# Mutating a nanobody against a Planctomycetia SHSP domain-containing protein

The target was an SHSP domain-containing protein from Planctomycetia: MNALLPHPFARQLDQFFDTLGGLSPQGLSRVARAAVPAVNVWQDTANVYVEAEVPGVPADSIEVSYENGTLTIEATIPEQVKEIKNATFLHRERVSGAVTRSLTINENIDRDQITAESHNGVLLVRLPKHTAAQPRKIAVAPAR

The starting nanobody, numbered sequentially rather than by an antibody scheme: EVQLVESGGGLVQAGGSLRLSCVASGIKFHRFTQAWYRQPPGNERDWVATILRKKPYYADSVKGRFTVSRDNAKNTLYLQMNSLEPEDTATYYCWDPLNEIWGQGTLVTVSS

Predicted complex (target, then binder):
Amino acid sequence: MNALLPHPFARQLDQFFDTLGGLSPQGLSRVARAAVPAVNVWQDTANVYVEAEVPGVPADSIEVSYENGTLTIEATIPEQVKEIKNATFLHRERVSGAVTRSLTINENIDRDQITAESHNGVLLVRLPKHTAAQPRKIAVAPAR
Amino acid sequence: EVQLVESGGGLVQAGGSLRLSCVASGIKFHRFTQAWYRQPPGNERDWVATILRKKPYYADSVKGRFTVSRDNAKNTLYLQMNSLEPEDTATYYCWDPLNEIWGQGTLVTVSS
């Protein structure tokens, strides 16, 4: 799947019928799809964090970029059903192929310090805020 | 208006070749990911190939026979299909995941 389709494309619809194979009420193809990859975003005083689900995706099939306040995560999700003769999908929700997720980050980010790592099918991106946006400790000098 | 328009489909004998094109308007492909999918008659849309920035990825069923490429100056995504088999018969779609836009598709029919 499908993938099908964009908008509310009140024009013509497909989907989630794919979810049940032989039980598809075709009118549900527009049922709201969760954005892929699914993400969580949180922050503390020092960083913004973005966590994305990328199960089965090797790190070299993931690209992370930050430009003009927008974080973009691009991935190629491998095929899940391989080399199985005479198999027919009865339900198909997992995406394969190209997925991209863009997120606007409303903080002033130190782009040179952004890090990303992937473990156990989860990508974690750490976006450090600029020092000027963080609290700083003011050293108390001894009396003279 | 944002559009993706595929072309280059047609009827071809098994073992033959076709080159598909997908021209974008209203957006620029510039450095982002694009992909080809196909929908065989009576089946669901399956992934075929991705170009992630400059790196290509292929479904196992087409690896070695198909080549995806992109010409950013022409804002065009290509799929070179060689050694075509009847199982490659499908409507081929261009996909831009960033903007979540599909093309209208181009039909490829491979006769035995």

All structures and outcomes here were predicted by computation, and none was measured in an experiment.

## L52I + K55Y + Y57N + L98D

Predicted affinity fell sharply with these four mutations. In the starting nanobody's CDR2, Leu52 rested against target Glu63 and Ala75, and Lys55 formed a salt bridge with target Asp60. Binder Tyr57 hydrogen-bonded to that aspartate's backbone and lay against target Ser61 and Thr76, while Leu98 in CDR3 touched target Thr100. The variant could not be placed reliably on the target, and no single mutation could be blamed.

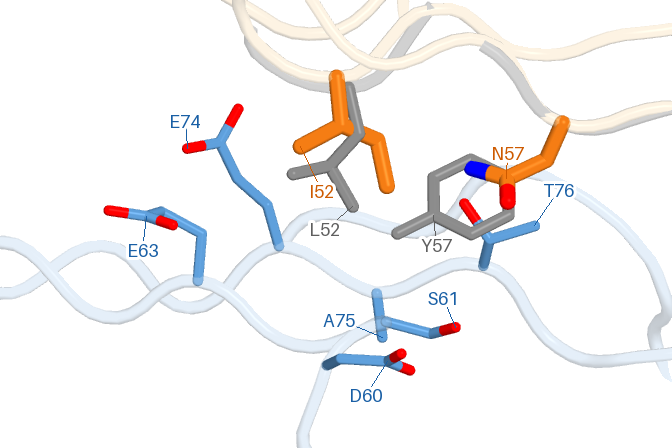
Y57N and L52I are overlaid on the earlier pose near target Asp60, Glu63 and Thr76, with old side chains in gray, new ones in orange and target residues in blue. Dashes in these pictures mark polar contacts in a single prediction; some don't hold up in repeat predictions, and the text doesn't count them.

## K55Q

On its own, K55Q caused a large fall in predicted affinity. Glutamine is long and polar, but it lacks the positive charge that paired binder Lys55 with target Asp60. No dependable binding pose emerged, suggesting that this salt bridge was an important anchor.

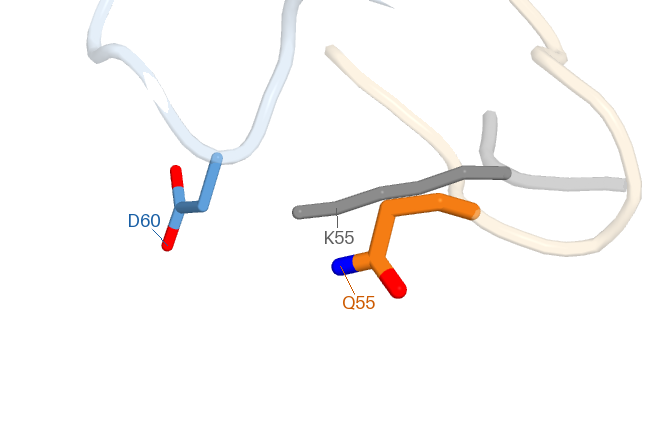
K55Q is shown beside target Asp60.

## L52F

With phenylalanine at binder position 52, predicted affinity dropped steeply. Leucine had fitted against target Glu63 and Ala75, whereas the variant's placement was uncertain. Both side chains are hydrophobic, so the likely problem was shape: a broad, rigid ring may not fit where leucine did.

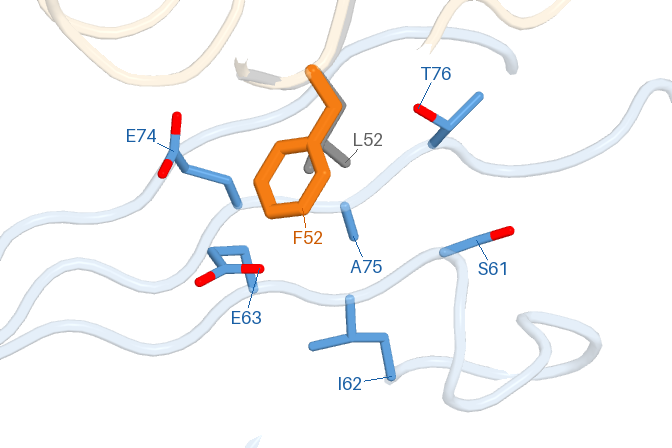
L52F is superimposed on the earlier pose among target Ser61, Glu63, Glu74 and Ala75.

## Y57H

Predicted affinity rose with Y57H, and this variant became the working design. Histidine kept tyrosine's contacts with target Ser61 and Thr76 but gave up the hydrogen bond to the backbone of target Asp60. Nearby, binder Leu52 left target Ala75 and met Ser61 and Ile62, while binder Glu44 gained contact with target Arg92. The smaller ring may have let CDR2 settle more comfortably.

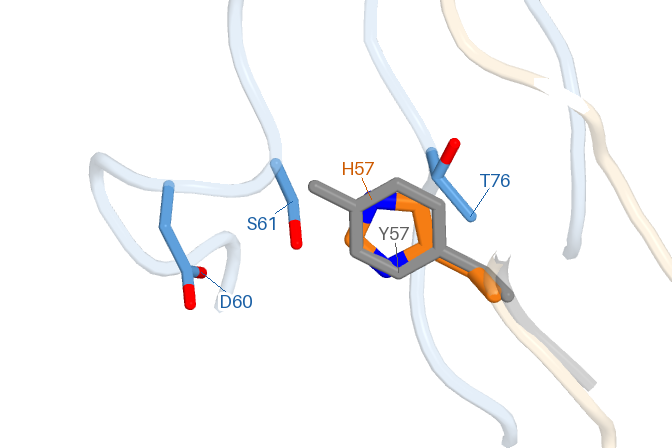
Y57H appears with target Asp60, Ser61 and Thr76.

## P97V + L98R

This pair of CDR3 mutations sent predicted affinity far below that of the working design. Binder Pro97 had lain across target Ala98, Val99 and Thr100, but valine reached only Thr100. Binder Arg98 exchanged leucine's contact with target Thr100 for a hydrogen bond to Ser65, contact with Thr72 and a salt bridge to Glu74.

The nanobody also shifted, losing backbone hydrogen bonds between its Thr33 and target Glu74 and between its Tyr37 and target Ser96. The new contacts apparently could not make up for the disruption.

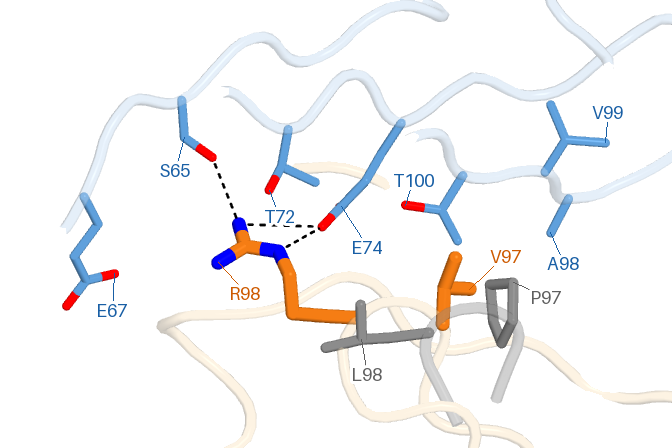
P97V and L98R are drawn with target Ser65, Thr72, Glu74 and Ala98 through Thr100.

## P97S

Serine at binder position 97 also lowered predicted affinity greatly, leaving no trustworthy model of the complex. Proline had offered a nonpolar ring to the target strand from Ala98 to Thr100 while restraining the CDR3 backbone. A small, polar, more flexible serine probably did neither job well.

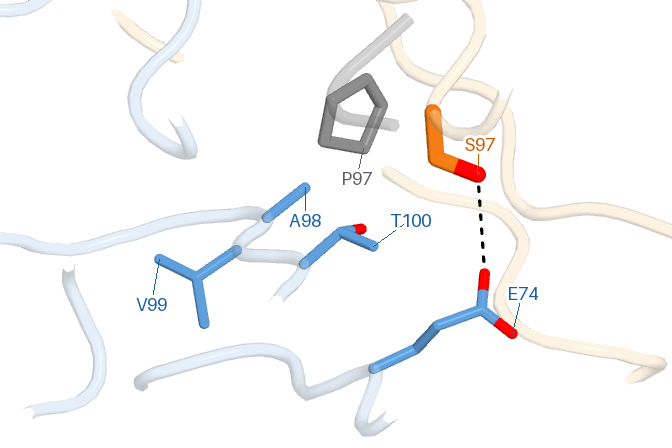
P97S is shown near target Ala98, Val99 and Thr100.

## F32Y + R53I + L98T + I101S

Together, these mutations brought a steep fall in predicted affinity. Binder Arg53 had touched target Glu63, hydrogen-bonded to Ser65 and formed a salt bridge with Glu74. Binder Phe32 had only grazed the target, Leu98 had met target Thr100, and Ile101 had no consistent partner. Putting a nonpolar isoleucine beside two glutamates was a plausible cost, but with four changes and no reliable pose, the cause stayed open.

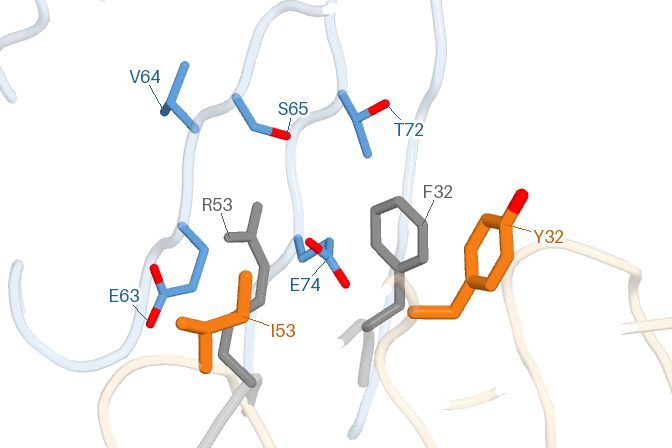
R53I and F32Y appear alongside target Glu63, Ser65, Thr72 and Glu74.

## L52V + L98F

Predicted affinity fell heavily for L52V + L98F, and the variant found no convincing position on the target. Binder Leu52 had spanned target Ser61, Ile62, Glu63 and Glu74, a patch that the shorter valine may have been unable to cover. The bulkier phenylalanine replacing binder Leu98, next to target Thr100, could also have contributed.

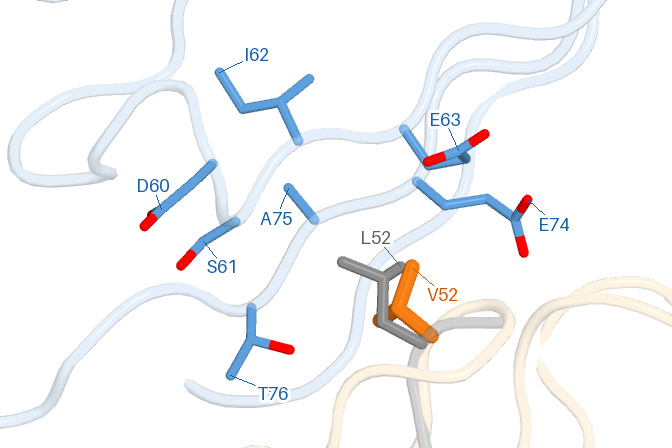
L52V is drawn with target Ser61, Ile62, Glu63 and Glu74.

## T33S + E100R

These two mutations raised predicted affinity and joined Y57H in the working design. In CDR1, Ser33 preserved threonine's hydrogen bonding to target Glu74. In CDR3, Glu100 had lacked a stable contact, whereas arginine hydrogen-bonded to the backbone of target Ala32 and Ala34, despite lying near the like-charged target Arg101.

Binder Trp95 also gained contacts with target Val31 and Ala32, and binder Glu44 left target Arg92 for a salt bridge with Arg30. The change at position 100 was the more conspicuous, but neither mutation was tested alone.

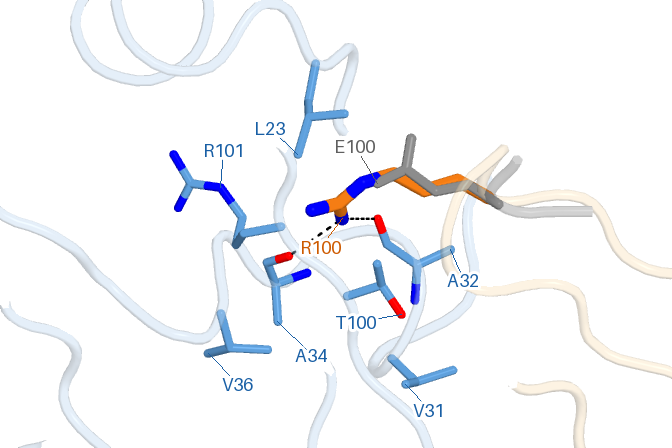
E100R is shown with target Val31, Ala32, Ala34 and Arg101.

## F32L + R53S

Predicted affinity fell with this pair. Binder Phe32 had by now settled against target Thr72 and Glu74, and leucine retained only Glu74. Binder Ser53 lost arginine's salt bridge to target Glu74 and scarcely reached Glu63. Both smaller side chains gave up contact, so either could have accounted for the decline.

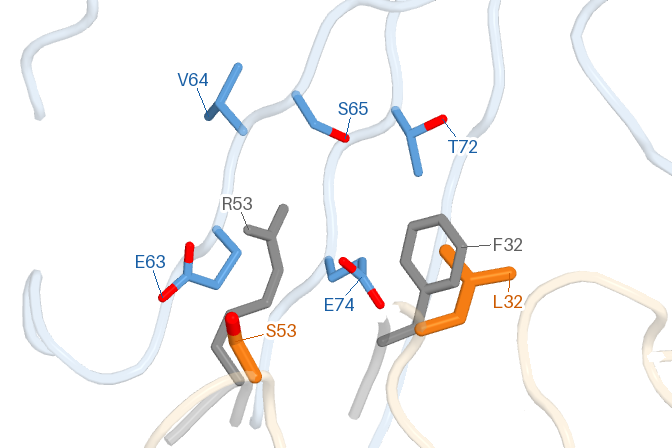
R53S and F32L are pictured near target Glu63, Thr72 and Glu74.

## T50V + L52M + R53S + I101V

A rise in predicted affinity carried all four mutations into the working design. Binder Val50 sat against target Thr76 and Ala98, which threonine had only brushed. Binder Met52 lay across target Ser61, Glu63, Glu74 and Ala75, while Val101, like the isoleucine before it, made no lasting contact.

This time binder Ser53 hydrogen-bonded to target Glu63, including through the backbone. Neighboring Lys54 gained a backbone hydrogen bond to the same glutamate, and binder Asp46 gained a hydrogen bond to target Ser96. Serine's usefulness may therefore have depended on its neighbors, although the gain belonged to the set as a whole.

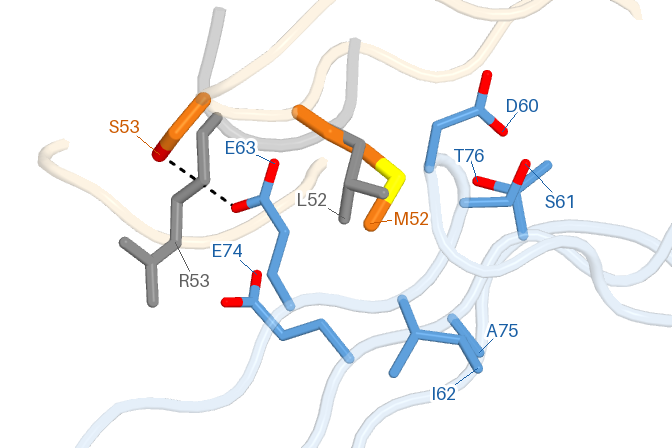
L52M and R53S appear with target Ser61, Glu63, Glu74 and Ala75.

## A35N

The single mutation A35N cut predicted affinity severely. Binder Ala35 had made only glancing contact with target Ala98, yet the asparagine variant could not be positioned with confidence. There was probably too little room here for a larger, polar side chain, either at the interface or within the nanobody itself.

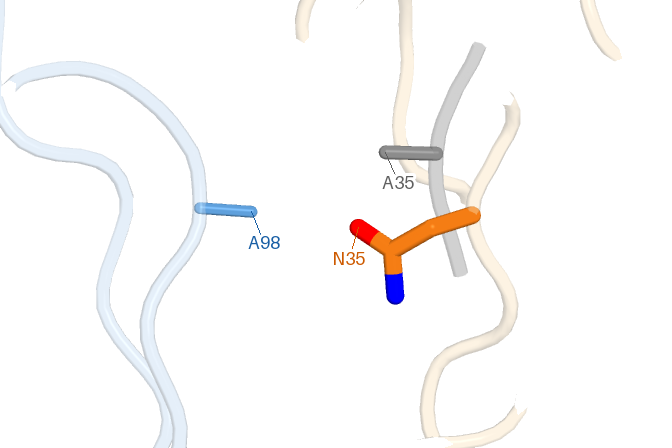
A35N is shown next to target Ala98.

## P97V

Tested alone, P97V produced a large drop in predicted affinity. Valine kept proline's contacts with target Ala98, Val99 and Thr100, and new hydrogen bonds appeared elsewhere. However, binder Tyr37 and Trp95 lost their hydrogen bonds to the backbone of target Ser96 and Ala98, respectively, and binder Leu98 came away from target Thr100. Proline seemed to matter for holding the surrounding residues in place.

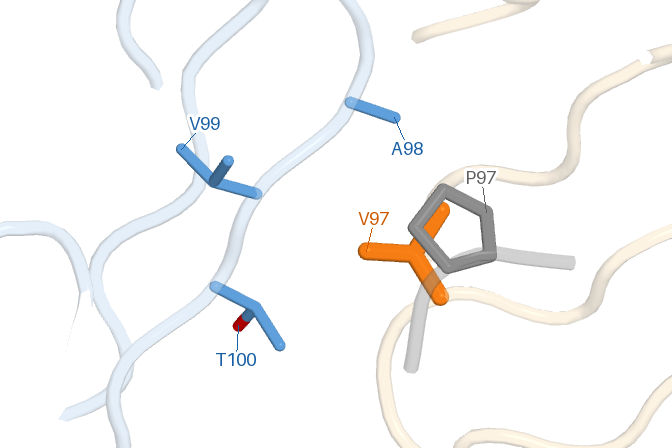
P97V is drawn beside target Ala98, Val99 and Thr100.

## S53R + L98R

Predicted affinity held about steady with these two arginines, and the working design was unchanged. Binder Arg53 kept the backbone hydrogen bond to target Glu63 and replaced serine's other hydrogen bond with a salt bridge. Binder Arg98 leaned on target Thr100, as leucine had. The extra positive charge brought no evident net benefit.

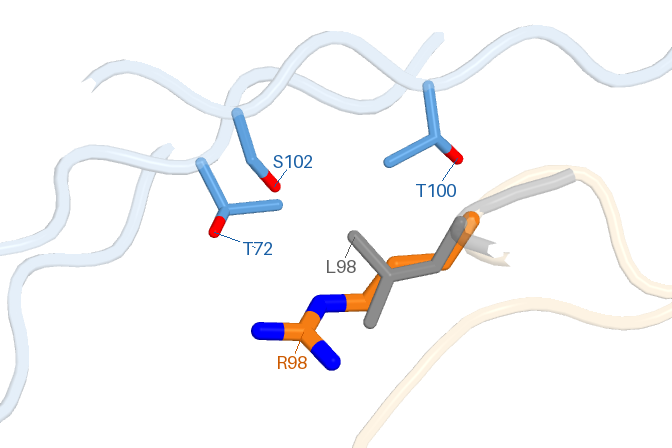
L98R is pictured with target Thr72, Thr100 and Ser102.

## S33T + R100Q

This variant left predicted affinity essentially level and was not carried forward. Although the pose moved, binder Thr33 hydrogen-bonded to target Glu74 just as serine had. Binder Arg100 no longer had a persistent contact in the working design, and glutamine made none either, suggesting that arginine's earlier hydrogen bonds were dispensable by this stage.

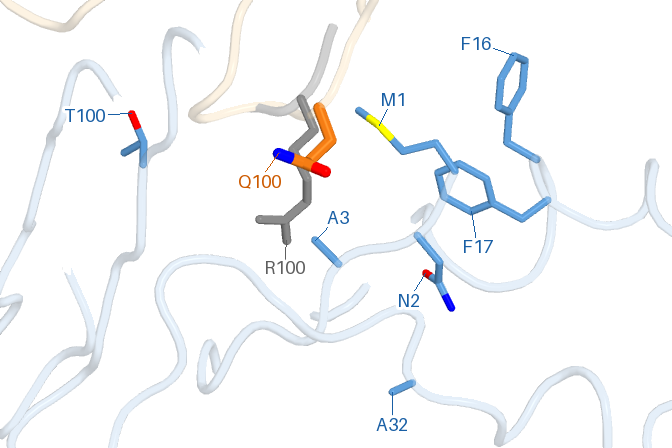
R100Q is shown with target residues including Phe16, Phe17, Ala32 and Thr100.

## M52I

Predicted affinity plunged when binder Met52 became isoleucine. Methionine had stretched over target Ser61, Glu63, Glu74 and Ala75, but the variant had no well-defined binding mode. Isoleucine, like valine, branches right next to the backbone, which may suit this site less well than the shapes of leucine and methionine.

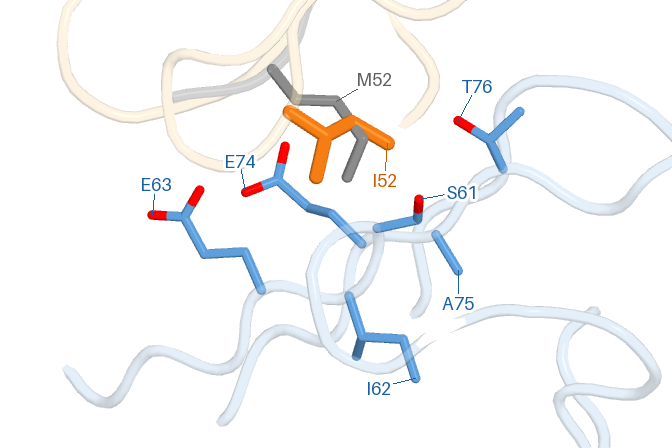
M52I appears among target Ser61, Glu63, Glu74 and Ala75.

## H57D + R100I

With H57D + R100I, predicted affinity fell a long way. Binder His57 had rested on target Ser61 and Thr76, whereas aspartate only skimmed Thr76 and added negative charge near an already acidic surface. Binder Ile100 picked up target Leu20, but framework Trp47 lost target Glu79 and Ser96, and binder Asp46 lost its hydrogen bond to that serine. Removing the ring at position 57 was a plausible cause, though it was not isolated.

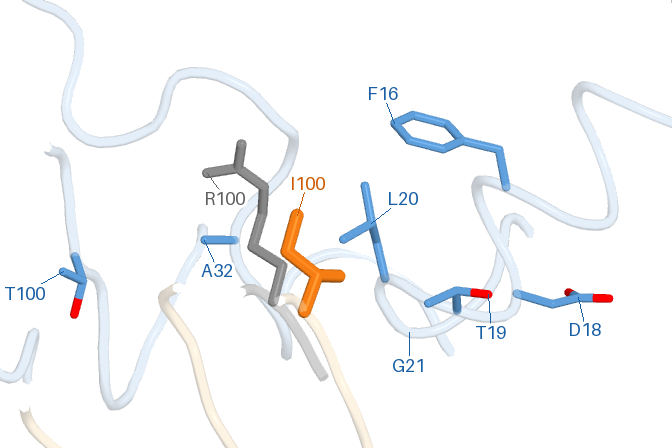
R100I is drawn with target residues including Phe16, Leu20 and Ala32.

## The resulting design and what the target favors

The best design combined T33S + T50V + L52M + R53S + Y57H + E100R + I101V, and its predicted affinity was far above that of the starting nanobody.

Its sequence was: EVQLVESGGGLVQAGGSLRLSCVASGIKFHRFSQAWYRQPPGNERDWVAVIMSKKPHYADSVKGRFTVSRDNAKNTLYLQMNSLEPEDTATYYCWDPLNRVWGQGTLVTVSS

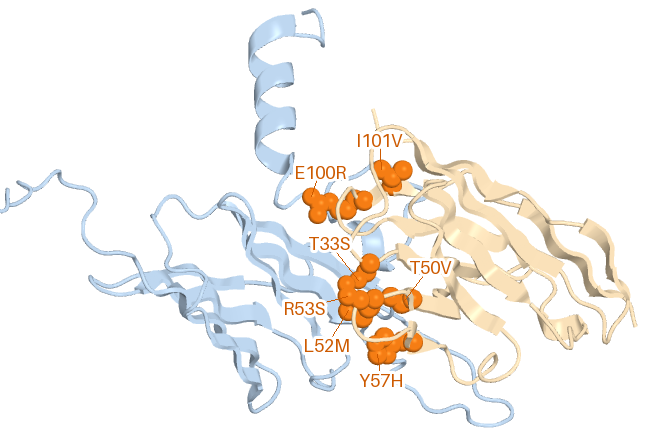
The whole final complex is shown with the target in pale blue, the binder in pale orange and side chains that differ from the start as orange spheres.

The predictions favored a CDR2 that matched the target's acidic surface in both charge and shape. That meant Lys55 opposite target Asp60, methionine or leucine at binder position 52, and a ring at 57, preferably histidine, against target Ser61 and Thr76. Binder Val50 and Ser53 belonged to a favorable combination, and position 53 could engage target Glu63 with either serine or arginine.

Along target Ser96 to Thr100, the models favored binder Pro97, supported by hydrogen bonds from Tyr37 and Trp95 and by contact from Trp47. Those three aromatic residues were never mutated, nor were binder Arg31 and Asp46, which formed salt bridges with target Glu67 and Arg92. Serine or threonine at binder position 33 served target Glu74, while positions 98 and 100 accepted some variation in paired mutations.

On the binder, the predictions argued against removing the charge at 55, placing isoleucine or phenylalanine at 52, enlarging Ala35 to asparagine, or replacing Pro97. Valine at 52 and asparagine or aspartate at 57 were also suspect, though they appeared only in combinations. New contacts did not raise predicted affinity when the hydrogen bonds around target Ser96 and Ala98 were disturbed in exchange.